# Antibody Fv substitutions against a Novosphingobium acyl-CoA thioester hydrolase

Target, acyl-CoA thioester hydrolase: MAKPDPALLDPARYPFSCRIEPRFGDLDLNMHINNVAMAGMLEDARVRFFREAGGHKHLAGLSTMVASISIDYLGETHYPDAVTVHGAIERLGRTSQQVVQVVMQGDSPVVFARTVIVMVGLEGPAPLTDGYLENAGPWMFRA

Starting Fv: VH: QVQLVQSGAEVKKPGASVKVSCKASGYTFTDYAIHWVRQAPGQGLEWMGYIDPANGNTKYNEKFKGKATMTSDTSASTAYMELSSLRSDDTAVYYCARDLGIVSNSLYWGQGTTVTVSS VL: DIVMTQSPSTLSASVGDRVTITCKASQSIYKQLAWYQQKPGKAPKLLISDASKLESGVPSRFSGSGSGTEFTLTISSLQPDDFATYFCQQAFGQRTTFGQGTKLEIK

Co-folded model of the target and the binder:
């Protein structure tokens, strides 16, 4: 299994983080957070990130849609310990952004994800607004 | 395999208009934007704007608003750029170029179309 | 608009030399920078995307580096085919701009 670039596993390079507490129903038979529940936690964290970054204020009537997500499961997770989901914008394109997330439990990176999010208008993909692009600066992945 | 073939050289008088075509092949035309770039004689590259063939959306460099009109015909896999009210300083090579997808404006280029504006 | 400034404007070098061309952005563009080669009478050719990603078919003597506001293109050992004009491009967001170009000439 190919691992992400080590820089992408360093939480200090991510401007956003939030803490998520697993629930018993999130677990598989081995008492680990199951892969579907982890995808849900990644989504929840992306929504929190988007709102904290103020992205909703710069949509200008457009909406967002996830076009793809890749998830690398790097290590075991343990209940009931919380996870910390870190988030950053990795890239800004014409109509899209790429968001990277690393999930930490303690000092251990347990998940890495990359998500393509498309700005959508009435006639399909629409360009990111100038306000959205300017707002994104503080939330970029720290190279 | 990606190929952008542009229409041939044009000689025009001041005040006329010109419509340059850019026929795409080797990929799904609506998956990528088409950019237009100008290079005046002996000069660098100047981005004019783009069109997204999937929906017809355009973005223009402020310098070319009102001068250039970008359109596309998805059934023909062809993009067009029309220049109006030509002046001698519109003499340039005009390139169409495809981006690398929704996350990148890096470009693959057509061969260019020379537009000469002279009396 | 994001202004891209290249240096030097002209560079004289010999076959076998290592050369470096620099591009500065007026604001951070992270790694969203491309490099192009243009020979006289020809369209630009994409060499490098994302500051350092070498395009397919481009010789490995070409490399790119940098992030934020300062970027470099390096040719480790010049070949006769490498004498051309090189452009950087910021590919950040829905707009793009080019550097003014660097002409690489035979010494």
């Amino acid at each position: 299994m190919a691992k992400p670039d080590p820089a992408l596993l360093d939480p200090a390079r991510y401007p956003f983080s939030c803490r998520i507490e697993p629930r018993f129903g999130d677990l598989d038979l081995n008492m680990h957070i199951n892969n579907v529940a982890m995808a849900g936690m990644l989504e929840d964290a992306r929504v929190r990130f988007f709102r904290e970054a103020g992205g909703h204020k710069h949509l200008a009537g457009l909406s967002t849609m996830v076009a793809s997500i890749s998830i690398d499961y790097l290590g075991e997770t343990h209940y009931p310990d919380a996870v910390t989901v870190h988030g950053a914008i990795e890239r800004l394109g014409r109509t899209s952004q790429q968001v990277v997330q690393v999930v930490m439990q303690g000092d251990s990176p347990v998940v890495f994800a990359r998500t393509v999010i498309v700005m959508v208008g009435l006639e399909g993909p629409a360009p990111l607004t100038d306000g959205y692009l300017e707002n994104a600066g503080p939330w970029m992945f720290r190279a | 395999q990606v190929q952008l073939v542009q229409s041939g050289a044009e000689v025009k008088k001041p005040g006329a208009s010109v419509k340059v075509s850019c026929k795409a092949s080797g990929y799904t035309f609506t998956d990528y934007a088409i950019h237009w770039v100008r290079q005046a004689p002996g000069q660098g590259l100047e981005w004019m704007g783009y069109i997204d063939p999937a929906n017809g959306n355009t973005k223009y460099n402020e310098k070319f608003k009102g001068k250039a009109t970008m359109t596309s015909d998805t059934s023909a896999s062809t993009a067009y750029m029309e220049l109006s009210s030509l002046r001698s300083d519109d003499t340039a090579v005009y390139y169409c170029a495809r981006d690398l997808g929704i996350v990148s404006n890096s470009l693959y280029w057509g061969q260019g179309t020379t537009v000469t504006v002279s009396s | 608009d994001i202004v891209m400034t290249q240096s030097p404007s002209t560079l004289s070098a010999s076959v076998g030399d290592r050369v470096t061309i620099t591009c500065k952005a007026s604001q951070s563009i992270y790694k969203q920078l491309a490099w192009y080669q243009q020979k006289p009478g020809k369209a630009p050719k994409l060499l490098i995307s994302d500051a350092s990603k070498l395009e397919s078919g481009v010789p490995s003597r070409f490399s790119g580096s940098g992030s934020g506001t300062e970027f470099t293109l390096t040719i480790s050992s010049l070949q006769p085919d490498d004498f051309a004009t090189y452009f950087c491009q910021q590919a950040f967001g829905q707009r793009t701009t080019f550097g003014q170009g660097t002409k690489l000439e035979i010494k």

The site centred on target residues R91 to S96, which run from a strand through a loop into another strand, and included the loop from E123 to L128. Target R94 formed salt bridges with VH D52 and VH D99, while target R91 paired with VL D50. Binder residues are marked VH or VL and numbered sequentially along each chain.

All structures and binding effects described here were computed, and none was measured experimentally.

## VH A33K + VH D52T + VL Y30E

In the starting design, VH A33 lay against target R94, VH D52 paired with its charge, and VL Y30 touched target E90, M140, F141 and A143. With these substitutions in place, the target was predicted to be engaged far worse, and the starting design remained the current lead. The mutant could not be placed reliably. Removing an acid and adding a lysine beside R94 may have caused repulsion, although no substitution was isolated.

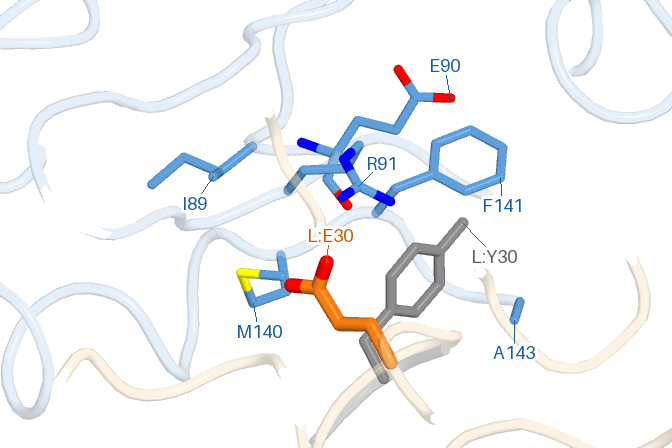
VL Y30E overlaid on the earlier pose near target E90, M140 and F141, with the old side chain gray, the new one orange and target residues blue. These views use one predicted model apiece and draw its polar contacts as dashes; the description keeps to bonds found in a majority of the models.

## VL Y30F + VL D50P + VL R95P

VL Y30 rested on the patch around target M140, VL D50 paired with target R91, and VL R95 grazed target D130. Of the current lead and this mutant, the better predicted binder was the lead, by a wide margin. No dependable pose emerged. The missing salt bridge or loop distortion by the prolines could have contributed.

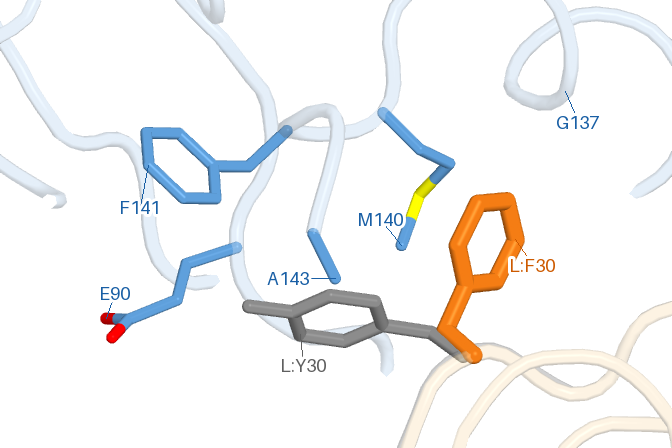
VL Y30F overlaid on the earlier pose near target E90, M140 and F141.

## VH Y50F

VH Y50 packed against target R94. Carrying VH Y50F, the binder formed a weaker predicted interaction than the current lead, which was kept. The mutant's position on the target was uncertain. Phenylalanine lacks only the hydroxyl, suggesting that this group mattered, but the contacts did not show how.

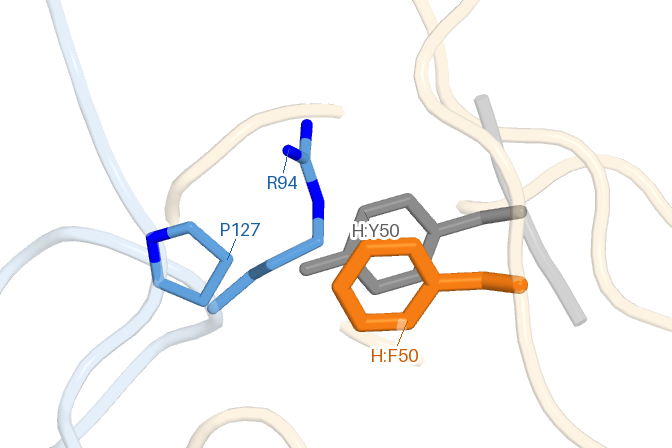
VH Y50F beside target R94 and P127.

## VL Q94N

VL Q94 touched target R94 and P127 and hydrogen-bonded to the backbone of L128. VL Q94N was a predicted gain for binding and became the current lead.

Asparagine kept the R94 contact and the L128 bond, and touched target L133 instead of P127. VH K59 gained a salt bridge to target D130, and VL F92 replaced VL Y30 against target M140. The shorter amide may have let the loop settle closer while preserving its hydrogen bond.

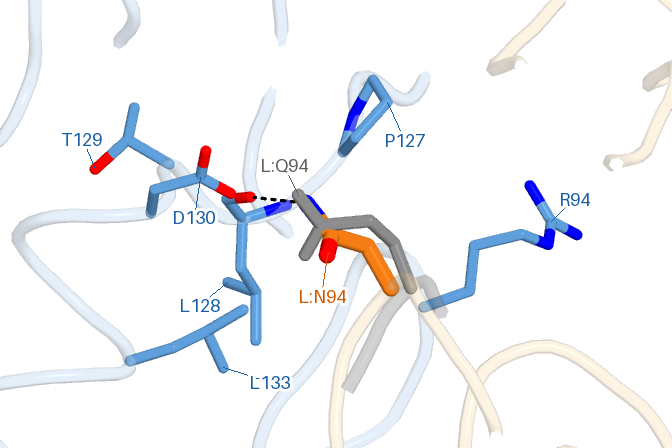
VL Q94N among target R94, P127, L128 and L133.

## VH V103R

The backbone of VH V103 hydrogen-bonded to target R91. Against the current lead, predicted binding of VH V103R was far weaker, and it was dropped. No reliable complex was obtained. A long cation beside R91 plausibly brought both crowding and repulsion.

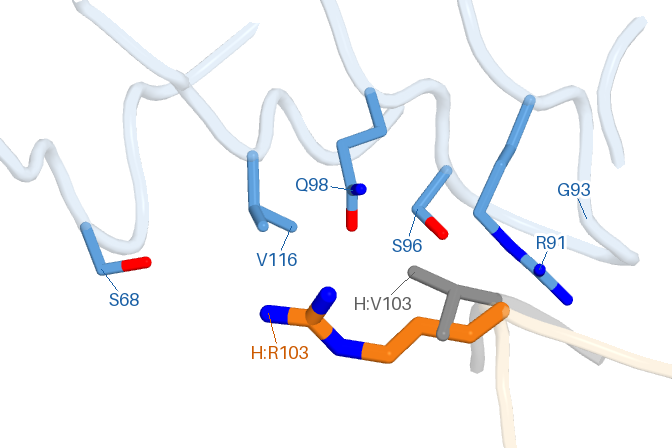
VH V103R overlaid on the earlier pose near target R91, S96, Q98 and V116.

## VL D50Y

VL D50 formed a salt bridge with target R91. The binder bearing VL D50Y was predicted to engage the target far less tightly than the current lead, which stood. Its contacts could not be assigned with confidence, but a bulky, neutral ring probably could not replace the charge pairing.

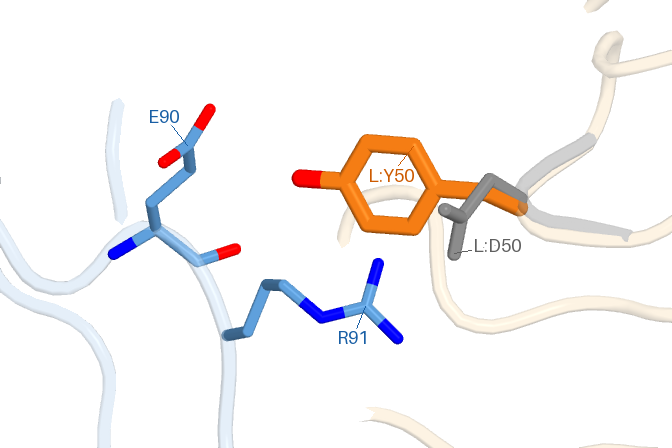
VL D50Y overlaid on the earlier pose beside target E90 and R91.

## VH D99E

VH D99 paired with the charge of target R94. With VH D99E in place, the target was predicted to be engaged better, and this mutant became the current lead.

Glutamate kept the salt bridge and also packed against R94, as VH D52 now did. VH V103 gained contact with target S96 and Q97. The VH K59 salt bridge was lost, along with the backbone hydrogen bonds from VH I102 to target R94 and S96. The extra methylene apparently allowed a snugger fit that outweighed these losses.

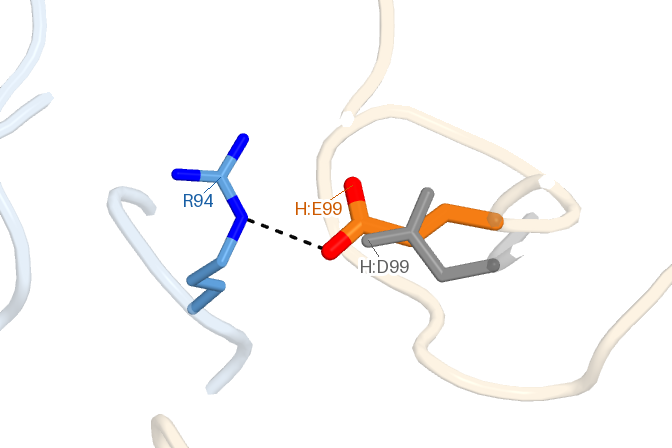
VH D99E beside target R94.

## VH Y32H + VH A54Y + VH L100E

None of the three original residues touched the target consistently. Between the current lead and this mutant, the better predicted binder was the mutant, and all three substitutions were carried forward.

VH Y54 lay against target G124 and P125, and VH I102 regained its backbone hydrogen bond to target S96. VH H32 and VH E100 made no lasting contact. An aromatic ring suits the exposed surface of a glycine-proline segment and may explain the gain, but its share was not separated from that of the other two.

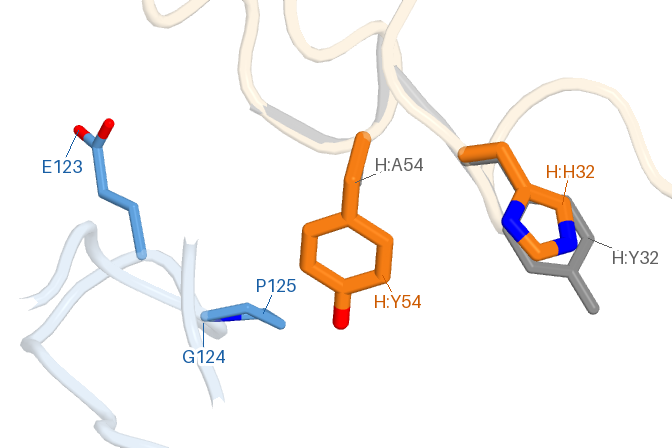
VH A54Y and VH Y32H with target E123, G124 and P125.

## VH E99D

VH E99 both packed against target R94 and formed a salt bridge with it. Carrying the reversion, the binder formed a far weaker predicted interaction than the current lead, so glutamate stayed.

Aspartate retained only the salt bridge. VH Y54 lost target G124 and VH V103 lost target S96 and Q97, although VH K59 regained target D130 and VL Y30 touched target E90 and F141. Glutamate was thus favored in two backgrounds, suggesting that reach mattered even with the charge unchanged.

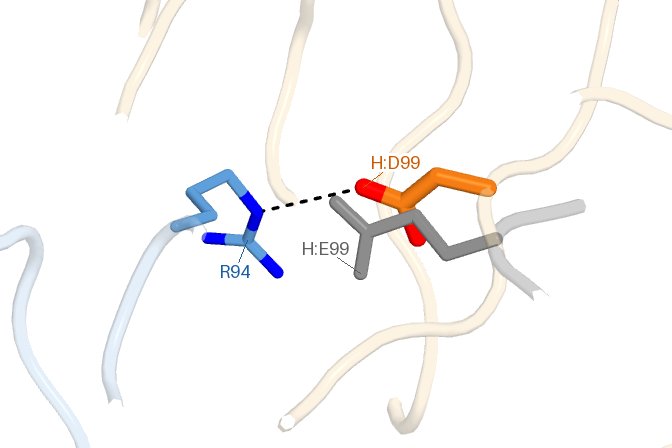
VH E99D beside target R94.

## VH A33V + VH I102T + VL N94G

VH A33 and VL N94 flanked target R94, and VL N94 also bonded to the target L128 backbone. VH I102 touched target V116 and bonded through its backbone to S96. The combination was a predicted loss for binding and was not kept.

VH V33 still touched R94, and VH T102 kept the S96 bond but lost V116. VL G94 only brushed the target, and VH Y54 left target G124 and P125. Trimming the side chains at VH 102 and VL 94 was a plausible cause, though neither was tested alone.

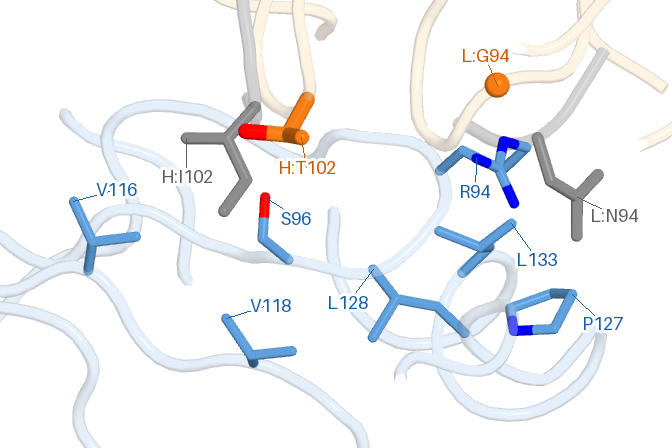
VL N94G and VH I102T with target R94, S96, V116 and L128.

## VL Y30V

In the current lead, VL Y30 rested on target M140. Compared with that lead, VL Y30V was predicted to bind more weakly and was set aside.

Valine still reached M140, and VL F92 and VL N94 gained contacts, but VH V103 lost target S96, Q97 and Q98. The smaller side chain may have let the Fv tilt away from that strand.

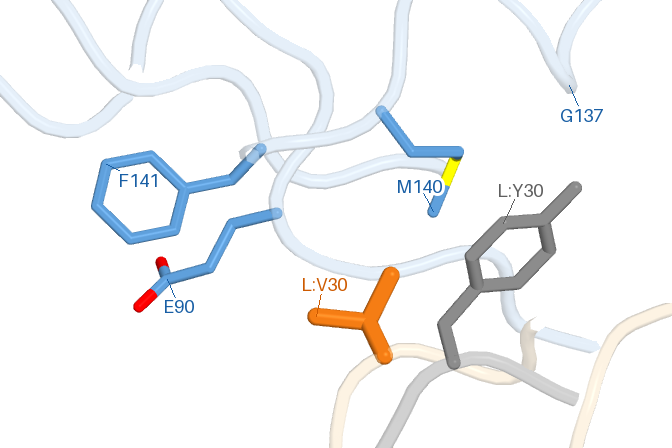
VL Y30V near target E90, M140 and F141.

## VH D52I + VH E99D + VL N94Q

All three original residues touched target R94, the two acids also through salt bridges. The binder bearing these substitutions was predicted to engage the target far less tightly than the current lead, which was retained.

Both salt bridges disappeared: VH I52 lay against target P127, and VH D99 scarcely reached R94. Hydrogen bonds to R94 from VL Q94 and VH H35 did not make up the difference. Loss of the acidic pocket probably contributed, although the mutant also reversed two earlier gains.

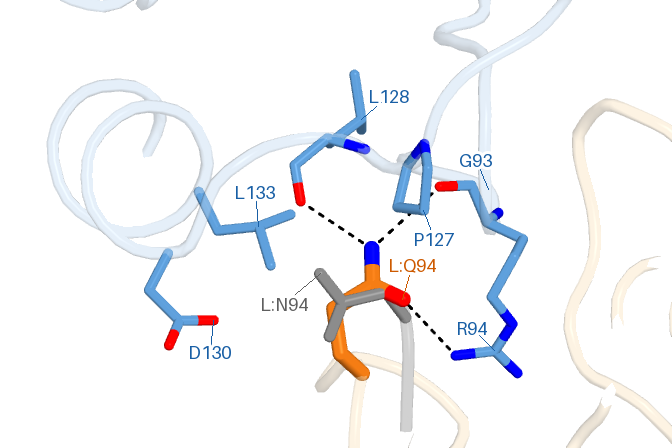
VL N94Q among target R94, L128 and L133.

## VH V103E

By this stage, VH V103 sat against target R91, S96, Q97, Q98 and V116. With VH V103E in place, the target was predicted to be engaged worse than by the current lead, so valine stayed.

Glutamate made only a backbone hydrogen bond to R91, with no salt bridge. Since arginine had also fared poorly here, the position seemed to favor a compact nonpolar side chain over a long one of either charge.

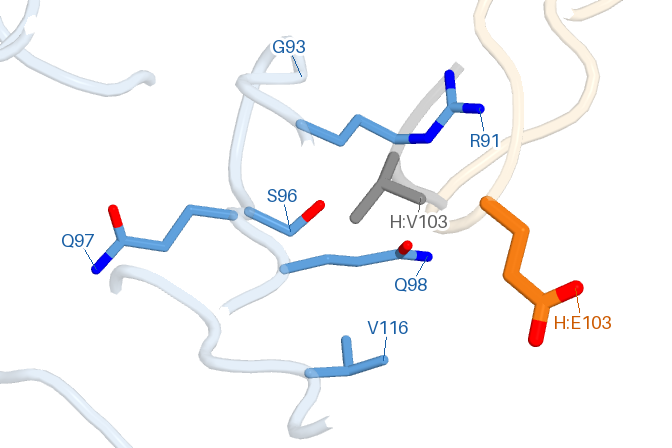
VH V103E among target R91, S96, Q97, Q98 and V116.

## VL Q32Y

VL Q32 touched target R91 and L92 and hydrogen-bonded to the L92 backbone. Of the current lead and VL Q32Y, the lead was by far the better predicted binder and was kept.

Tyrosine still touched R91, but bonded to the backbone of target E90 and gave up L92. The ring was probably too large and rigid to meet the strand edge as the amide had.

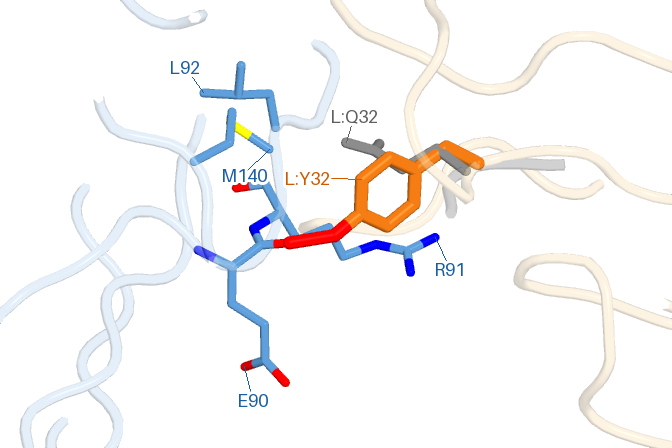
VL Q32Y beside target E90, R91 and L92.

## VL D50K

VL D50 supplied the countercharge to target R91. Carrying VL D50K, the binder formed a far weaker predicted interaction than the current lead, and the substitution was rejected.

Lysine lay against R91, putting like charges close together. Together with the tyrosine result, this pointed to loss of the salt bridge as the shared cause, with repulsion a possible further cost.

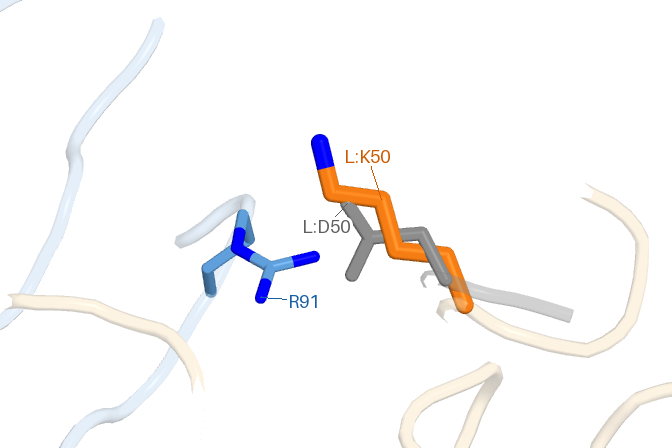
VL D50K beside target R91.

## Final design

The best design carried VH Y32H + VH A54Y + VH D99E + VH L100E + VL Q94N. It was predicted to bind far better than the starting Fv, and its interface was modelled with moderate confidence.

Final Fv: VH: QVQLVQSGAEVKKPGASVKVSCKASGYTFTDHAIHWVRQAPGQGLEWMGYIDPYNGNTKYNEKFKGKATMTSDTSASTAYMELSSLRSDDTAVYYCAREEGIVSNSLYWGQGTTVTVSS VL: DIVMTQSPSTLSASVGDRVTITCKASQSIYKQLAWYQQKPGKAPKLLISDASKLESGVPSRFSGSGSGTEFTLTISSLQPDDFATYFCQQAFGNRTTFGQGTKLEIK

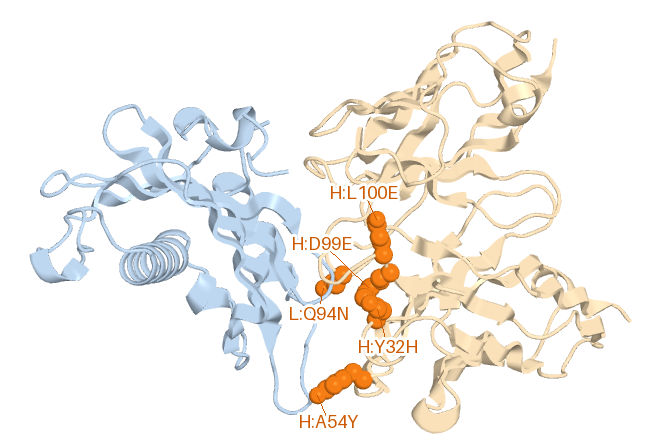
The final complex, with the target pale blue, the binder pale orange and side chains that differ from the start as orange spheres.

## What the predictions favored

The predictions favored acidic partners for both target arginines. R94 was best held by VH D52 and the longer acid VH E99, with VH A33 and VH Y50 alongside, while R91 called for the carboxylate of VL D50. Amides suited the exposed target backbone: glutamine at VL 32 for L92, and the shorter asparagine at VL 94 for L128. Packing favored compact valine at VH 103 and tyrosine at VL 30. Tyrosine at VH 54 and isoleucine at VH 102 were supported only by combined substitutions.

The changes to avoid were removing or shortening the acids facing the arginines, putting positive charge near R91, and introducing long charged residues at VH 103. The predictions also disfavored tyrosine at VL 32 or VL 50, valine at VL 30, and loss of the VH Y50 hydroxyl.